A binder to this site on the DUF4174 domain-containing protein from Paracoccaceae faced a mixed chemical problem. Leucines, valines and an isoleucine lay among acidic and polar side chains, on a surface built from helix, strand and loop. Covering nonpolar atoms is generally favorable, but burying a polar group costs it its water, so the binder had to supply both fit and hydrogen-bond partners. Every structure and binding outcome here was predicted by computer, and none was measured.

The target sequence: MLRATLIALIAATALPATAQEVLDEYLWQARPIVLFANSPNDPRLVQQLDMLTQAERDLEERDVVIIVDTDDESDLRTEFRPQDFQFLLIGKDGQVQYRRPDPVPVRELVRVIDRMPLRRQEMGRN

The starting nanobody: QVQLVESGGGLVQAGGSLRLSCAASGSISKIFNMGWYRQAPGKQRELVAVISTDGDPNYADSVEGRSTISSDNAKNTVYLQLSSLKPEDTAVYYCNAISLLPALNRNVKQYWGQGTQVTVSS

Predicted starting complex, target first:
């Protein structure tokens, strides 16, 4: 009598990313800026991207990466619950360091980052 | 690579209308949105209008709603209709495109046209 062994095949499906999983690749590597908008055509999103793209050197020096989130059901929106346009800066330690409902000038962004303890260590300051 | 070419600027009397065109070419499949900016002499460049790839328009709060943006995807062209023009609308108008390249890497690239002059006489 041939023994039938039932092998349960566990389908390894790609699960939707949680907010933590989206940000984990940047932990201790980069400082994500998350730009929330309800649509790609939000004028505040467009203005913010214009500012950031003109400052590539300043952003690269500070390990900044830009995440654009216009998905009304994204895990990042579930986590951070933006009402409308939102600027969000996350430190290398994974902590939200700066949050504003309006576009943020690069000079202000630079000031915020350069005061972070880890950034001061990167610049050789105690 | 995306190239943007504007046309349609010129001199117009107050109360008049103009239609600006922006033809896009190159690696256009990754375009996230397109839009129009303007810059008056001695002023900062400001957003006028933006349109998504789905054809959904939006307009900056600084604009009095006397502009209409539209697209013709068959021609890879975006239009800005300016109406009820005032002397304060005098500026260089720039076409703009934002690409998310590659989307998986969340890279953002911005492209500009050469600009087209709009002059509104009183």

Residues are numbered sequentially along each chain, without an antibody numbering scheme. In the starting model, the binder's CDR1 and CDR2 loops met the target around P40 and N41, while CDR3 lay against target L49, T53, I66 and V68. Each variant was built on, and compared with, the best design so far, called the reference. Changes always name binder residues.

## Variant 1: S52N+R106K

S52, in CDR2, rested against target P40, while R106, in CDR3, had no steady partner. One would expect this variant to bind far more weakly than the reference, and the model could not place it reliably. Asparagine may have been too bulky beside the proline, although the lysine's part could not be separated.

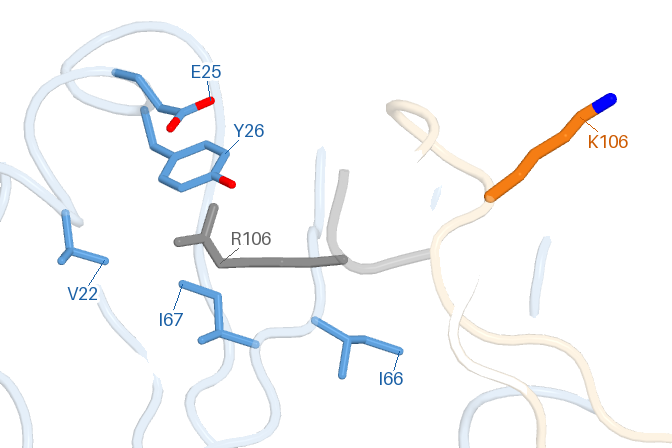
R106K near target E25, Y26 and I66, with the old side chain gray, the new one orange and target residues blue. Here and below, any dashes link polar atoms that lie close in one sampled model; only those that persist from model to model count as bonds in the text.

## Variant 2: F32L+N58D

F32, in CDR1, covered target P40, L45 and V68, and N58, in CDR2, lay against target N41 and P43. The pair was predicted to impair binding severely, leaving no trustworthy structure. Leucine offers less surface than phenylalanine, and aspartate brings negative charge to an already acidic target. Either could have mattered.

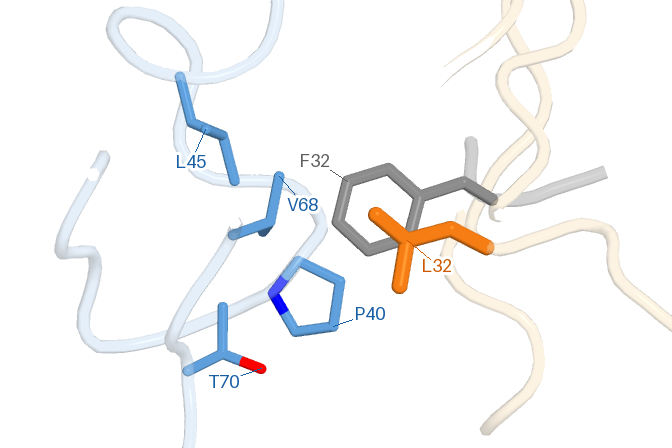
F32L beside target P40, L45 and V68.

## Variant 3: S52T+R106G

These changes again replaced the serine against target P40 and the unpartnered arginine. The model estimated that they diminished binding.

The nanobody shifted on the target. T52 hydrogen-bonded to target N41, and the backbone of G106 to that of target V68. Binder F32 reached target L49, and binder Y37 met target D50 and Q54. However, binder N33 lost its hydrogen bond to target P40, binder R45 its salt bridge to target D50, and binder L47 its contact with target V46. The new contacts apparently did not repay those losses.

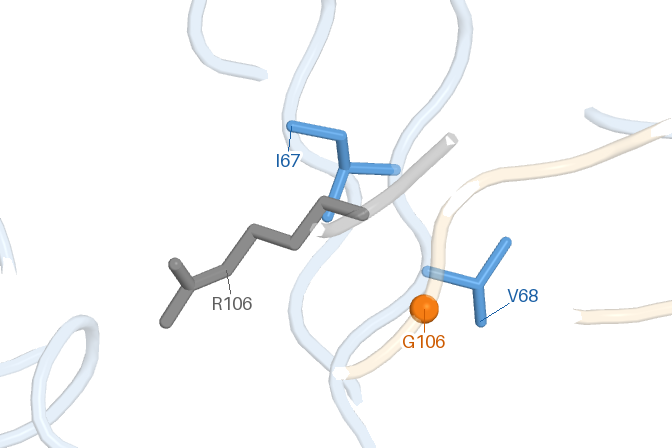
R106G beside target I67 and V68.

## Variant 4: F32M+R106Y

F32 had spanned target P40, L45 and V68, whereas R106 held nothing steadily. Weaker binding was expected of this variant, for which no dependable pose emerged. Flexible methionine may have been a poor substitute for a rigid ring, or tyrosine may have fitted badly, but there were no contacts to decide between them.

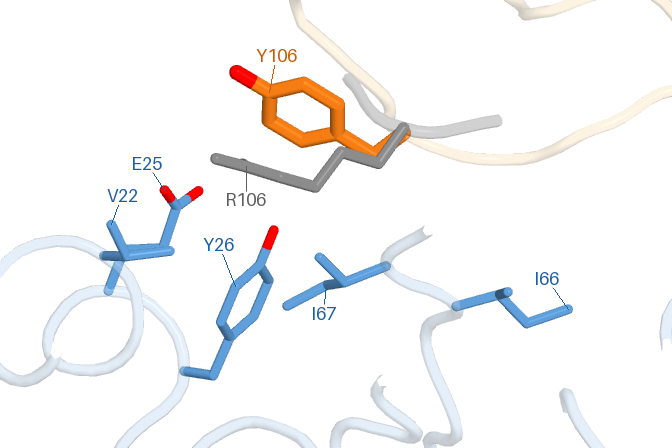
R106Y near target E25, Y26 and I66.

## Variant 5: N33S+R106F

N33, in CDR1, hydrogen-bonded to the backbone of target P40, and R106 was still unengaged. Together the changes improved predicted binding, and this variant became the reference.

S33 only grazed target P40 and V46. F106, however, settled against target L52, T53, E56, L59 and I66, and its backbone hydrogen-bonded to that of target V64. A nonpolar ring suited this largely hydrophobic patch between helix and strand, and was the likelier source of the gain, though it was not tested alone. Tyrosine had not done the same, perhaps because of its hydroxyl or the accompanying F32M.

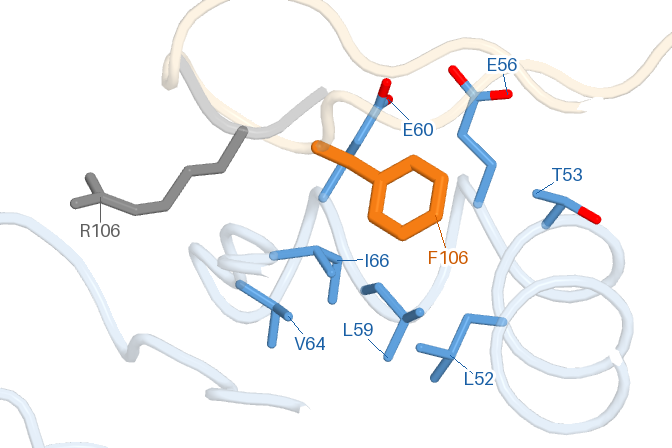
R106F among target L52, T53, E56, L59, V64 and I66.

## Variant 6: F32L+N58D

This pair returned on the new reference, where F32 still touched target P40, L45 and V68, and N58 touched target N41 and P43. The model estimated a steep fall in binding and again found no reliable pose. The new CDR3 contacts evidently could not compensate.

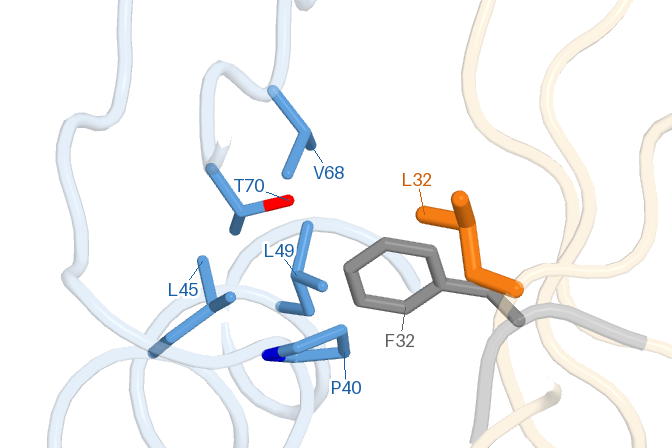
F32L near target P40, L45, L49 and V68.

## Variant 7: I98L+N105W

Both positions were in CDR3. I98 lay against target V46 and L49, while N105 only brushed target E60, V64 and V65. One would expect this variant to bind about as tightly as the reference, which was retained.

L98 kept the same partners, as suited an isomer of isoleucine. W105 reached target A30 and binder Y37 met target D50, but binder F32 left target L45 and V68. Gains and losses seemed to cancel.

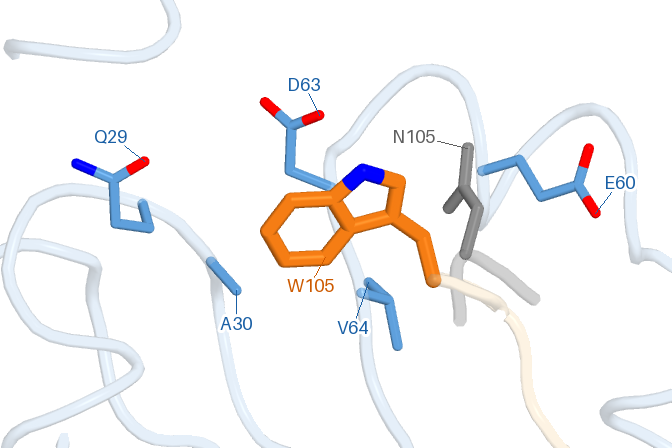
N105W near target A30, E60 and V64.

## Variant 8: F106R+Q110R

F106 filled the patch around target L52, L59 and I66, and Q110, also in CDR3, hydrogen-bonded to target D50 and T53. The two arginines were predicted to impair binding greatly, and the complex could not be modelled with confidence. Positive charge might seem apt near target D50 and E56, but it probably could not replace the ring's packing and the amide's hydrogen bonds.

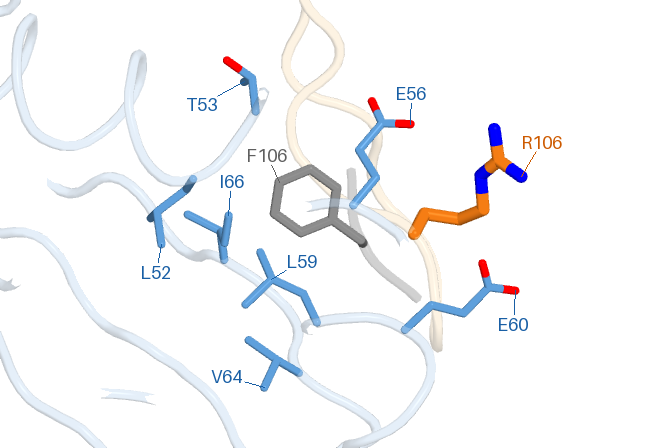
F106R among target L52, E56, L59 and I66.

## Variant 9: I98P+F106L

I98 contacted target V46 and L49, and F106 bridged the target's helix and strand. The model estimated much weaker binding and gave no credible placement. Proline restricts the backbone and lacks an amide hydrogen, so it may have distorted the base of CDR3 while leucine reduced coverage farther along the loop.

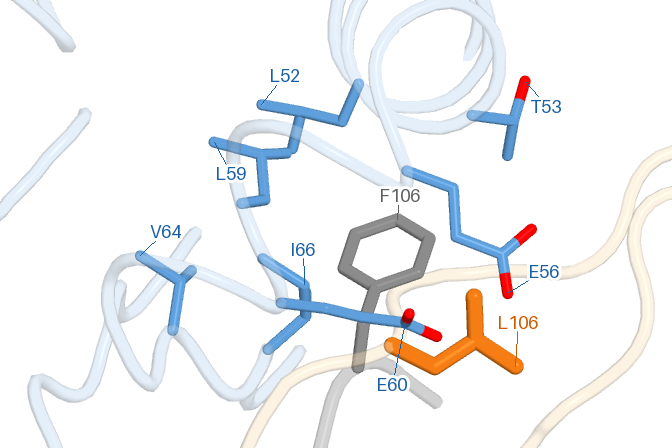
F106L beside target L52, T53, L59 and I66.

## Variant 10: I98L+F106L

The same residues were replaced, I98 against target V46 and L49 and F106 against the patch around target L59. This variant too was expected to bind far more weakly, with no settled pose. Because I98L had been tolerated in variant 7, suspicion fell on F106L. Being hydrophobic was apparently not enough at that position.

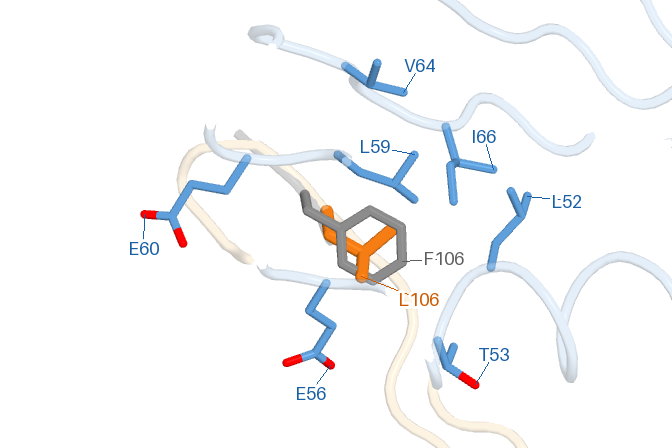
F106L among target L52, E56, L59 and V64.

## Variant 11: N58R+N107F

N58 lay against target N41 and P43. N107, in CDR3, touched target I66 and hydrogen-bonded to its backbone. The pair sharply impaired predicted binding, and the pose became uncertain. A phenyl ring cannot replace an amide's hydrogen bond, and arginine may have been awkward against the target loop, so both changes were suspect.

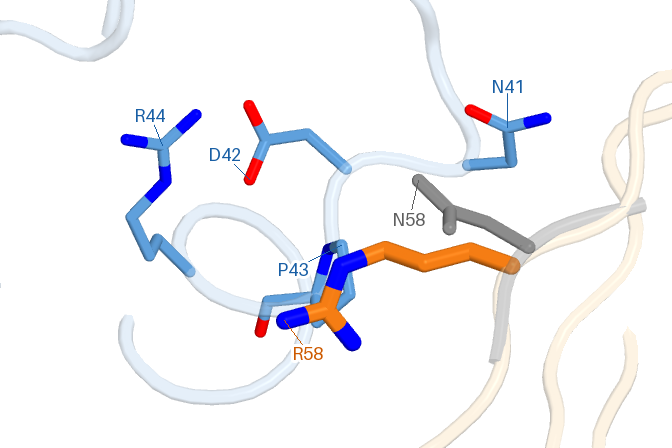
N58R near target N41, D42, P43 and R44.

## Variant 12: N58I+V108Y

N58 bordered target N41 and P43, while V108, in CDR3, nestled against target L49, T53 and I66. The model estimated a large loss of binding and offered no convincing arrangement. Tyrosine may have overfilled the valine's space, and isoleucine removed a polar group from beside the target asparagine.

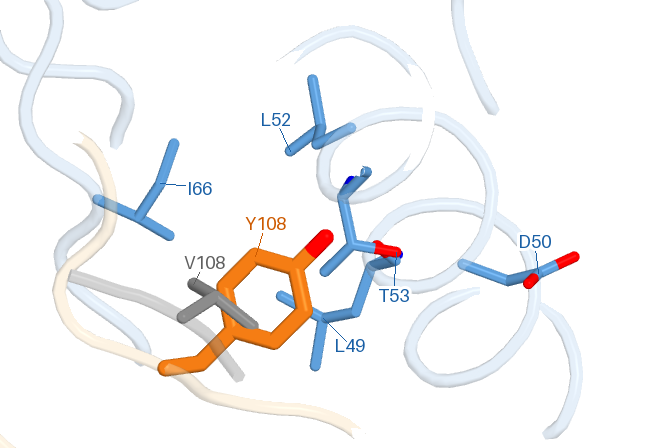
V108Y near target L49, T53 and I66.

## Variant 13: N58S+I98F

N58 touched target N41 and P43, and I98 touched target V46 and L49. One would expect this variant to bind far more tightly, and it became the reference.

S58 stayed against target N41 and added a hydrogen bond to its backbone. F98 lay on target L49 and D50, and binder N107 gained contact with target V65. The short hydroxyl side chain and the broad ring plausibly both helped. Notably, the gain came even though binder F32 withdrew from target P40, L45 and V68.

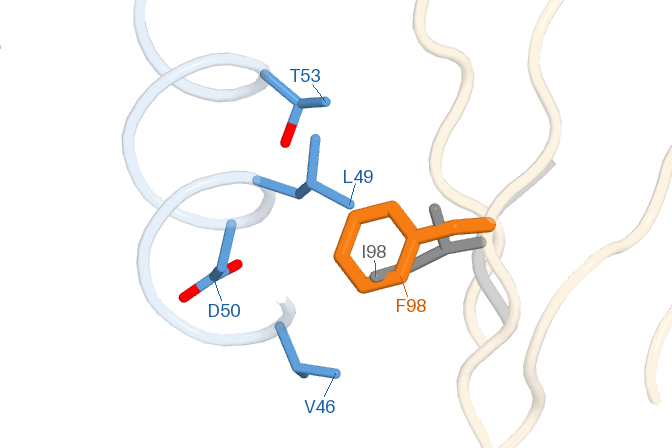
I98F against target V46, L49, D50 and T53.

## Variant 14: S58N+F106L

S58 hydrogen-bonded to the backbone of target N41, and F106 occupied its patch between helix and strand. These changes were predicted to impair binding, so the reference stood.

This time a leucine variant kept a pose. L106 touched target E56, L59 and I66, but lost target L52 and T53 and the backbone bond to target V64. N58 regained target P43 without keeping serine's hydrogen bond. Binder Y37 and F98 picked up target V46, while CDR3 lost contacts with target E25, V65 and V68. Both replacements probably contributed to the decline.

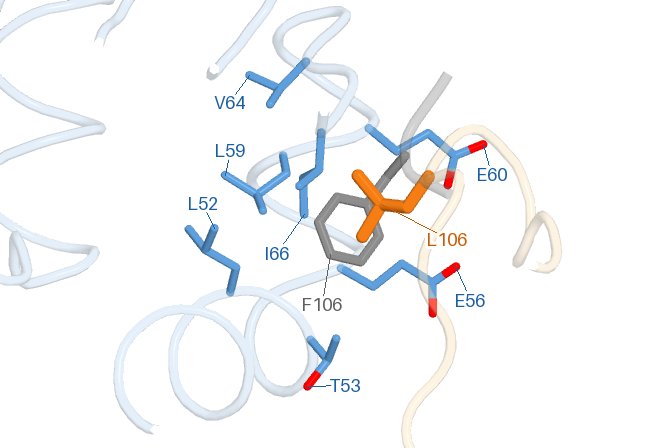
F106L near target L52, T53, E56, L59 and I66.

## Variant 15: F32L+S52A

By now F32 rested on target L49, while S52 still lay against target P40. The model estimated that the pair boosted binding, and the variant became the reference.

L32 reached target P40 and V68, and A52 kept the proline contact. Binder D56 added a hydrogen bond to target N41 and binder L100 met target I66, though binder N107 left target V65. Alanine's small nonpolar side chain plausibly suited the proline ring. The result also suggested that the earlier losses with F32L had come from N58D or from the different background.

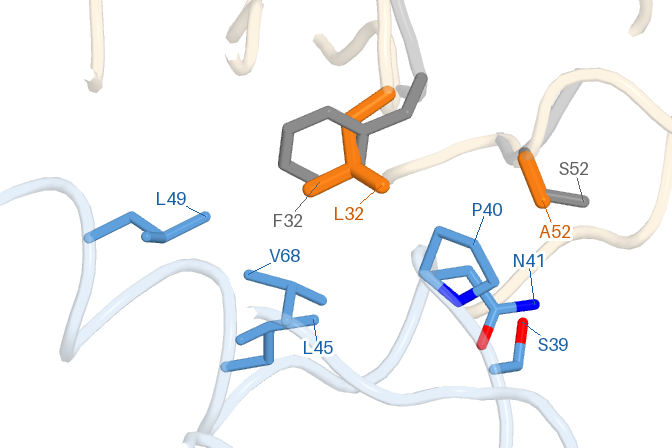
F32L and S52A near target P40, N41, L49 and V68.

## Variant 16: D56E+Q110D

D56, in CDR2, hydrogen-bonded to target N41 through both backbone and side chain, and Q110 bonded to target D50 and T53. Far weaker binding was expected, and no reliable complex emerged. Aspartate at 110 would face a like charge on target D50, while the longer glutamate might have overshot target N41.

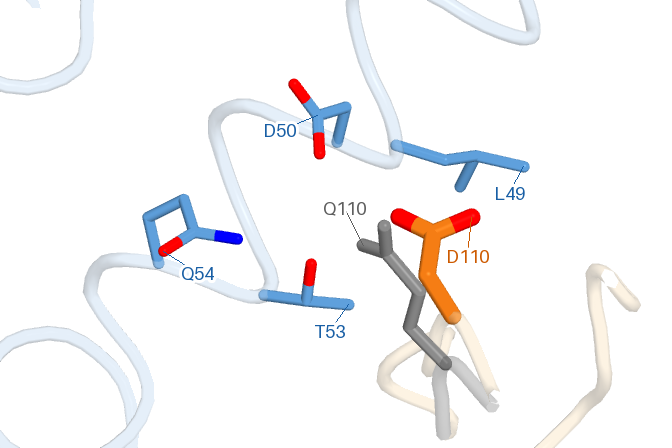
Q110D near target D50, T53 and Q54.

## Variant 17: S58H+K109R

S58 bonded to the backbone of target N41, and K109, in CDR3, formed a salt bridge with target E56. The pair left predicted binding about the same, and the reference was kept.

H58 lay against target N41 and P43, R109 scarcely reached target E56, and binder D56 lost its side-chain bond to target N41. The contacts did not explain why these losses cost so little.

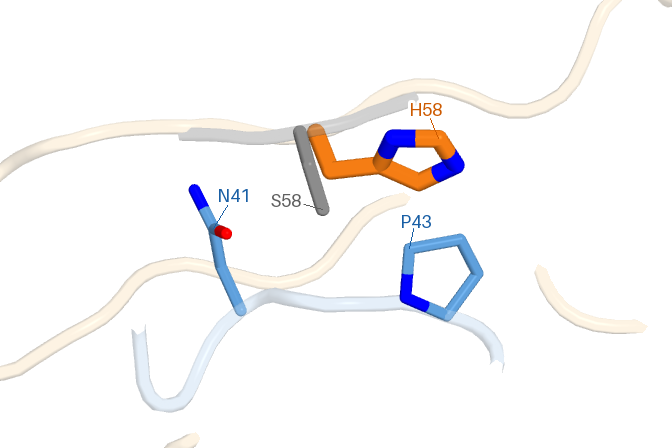
S58H beside target N41 and P43.

## The design and its site

The best design was variant 15, which carried F32L+N33S+S52A+N58S+I98F+R106F. It had a confidently modelled interface and was predicted to bind far better than the starting nanobody.

Its sequence: QVQLVESGGGLVQAGGSLRLSCAASGSISKILSMGWYRQAPGKQRELVAVIATDGDPSYADSVEGRSTISSDNAKNTVYLQLSSLKPEDTAVYYCNAFSLLPALNFNVKQYWGQGTQVTVSS

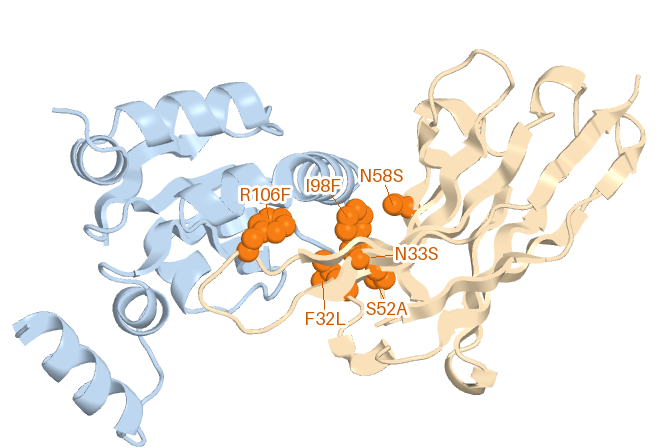
The final complex, with the target pale blue, the binder pale orange and side chains that differ from the start as orange spheres.

Because the changes came in pairs, the preferences at single positions remained inferences. The predictions favored a hydrophobic CDR3 core, with phenylalanine at binder 106 against target L52, L59 and I66, and another at 98 over target L49. Compact V108 lay on target L49, T53 and I66, and L100 covered target I66 and V68. Around this core, the binder kept the amide of N107 for the backbone of target I66, and that of Q110 for target D50 and T53. The salt bridge from K109 to target E56 seemed more dispensable.

At the target's P40 and N41 loop, the predictions favored leucine at binder 32, small residues at 33 and 52, aspartate at 56 and a neutral polar residue at 58, where serine featured in the best design. They disfavored variants that gave up phenylalanine at 106, put proline at 98, placed aromatic rings at 107 or 108, enlarged 52 or 56, put isoleucine at 58, or introduced a charge at 58 or 110.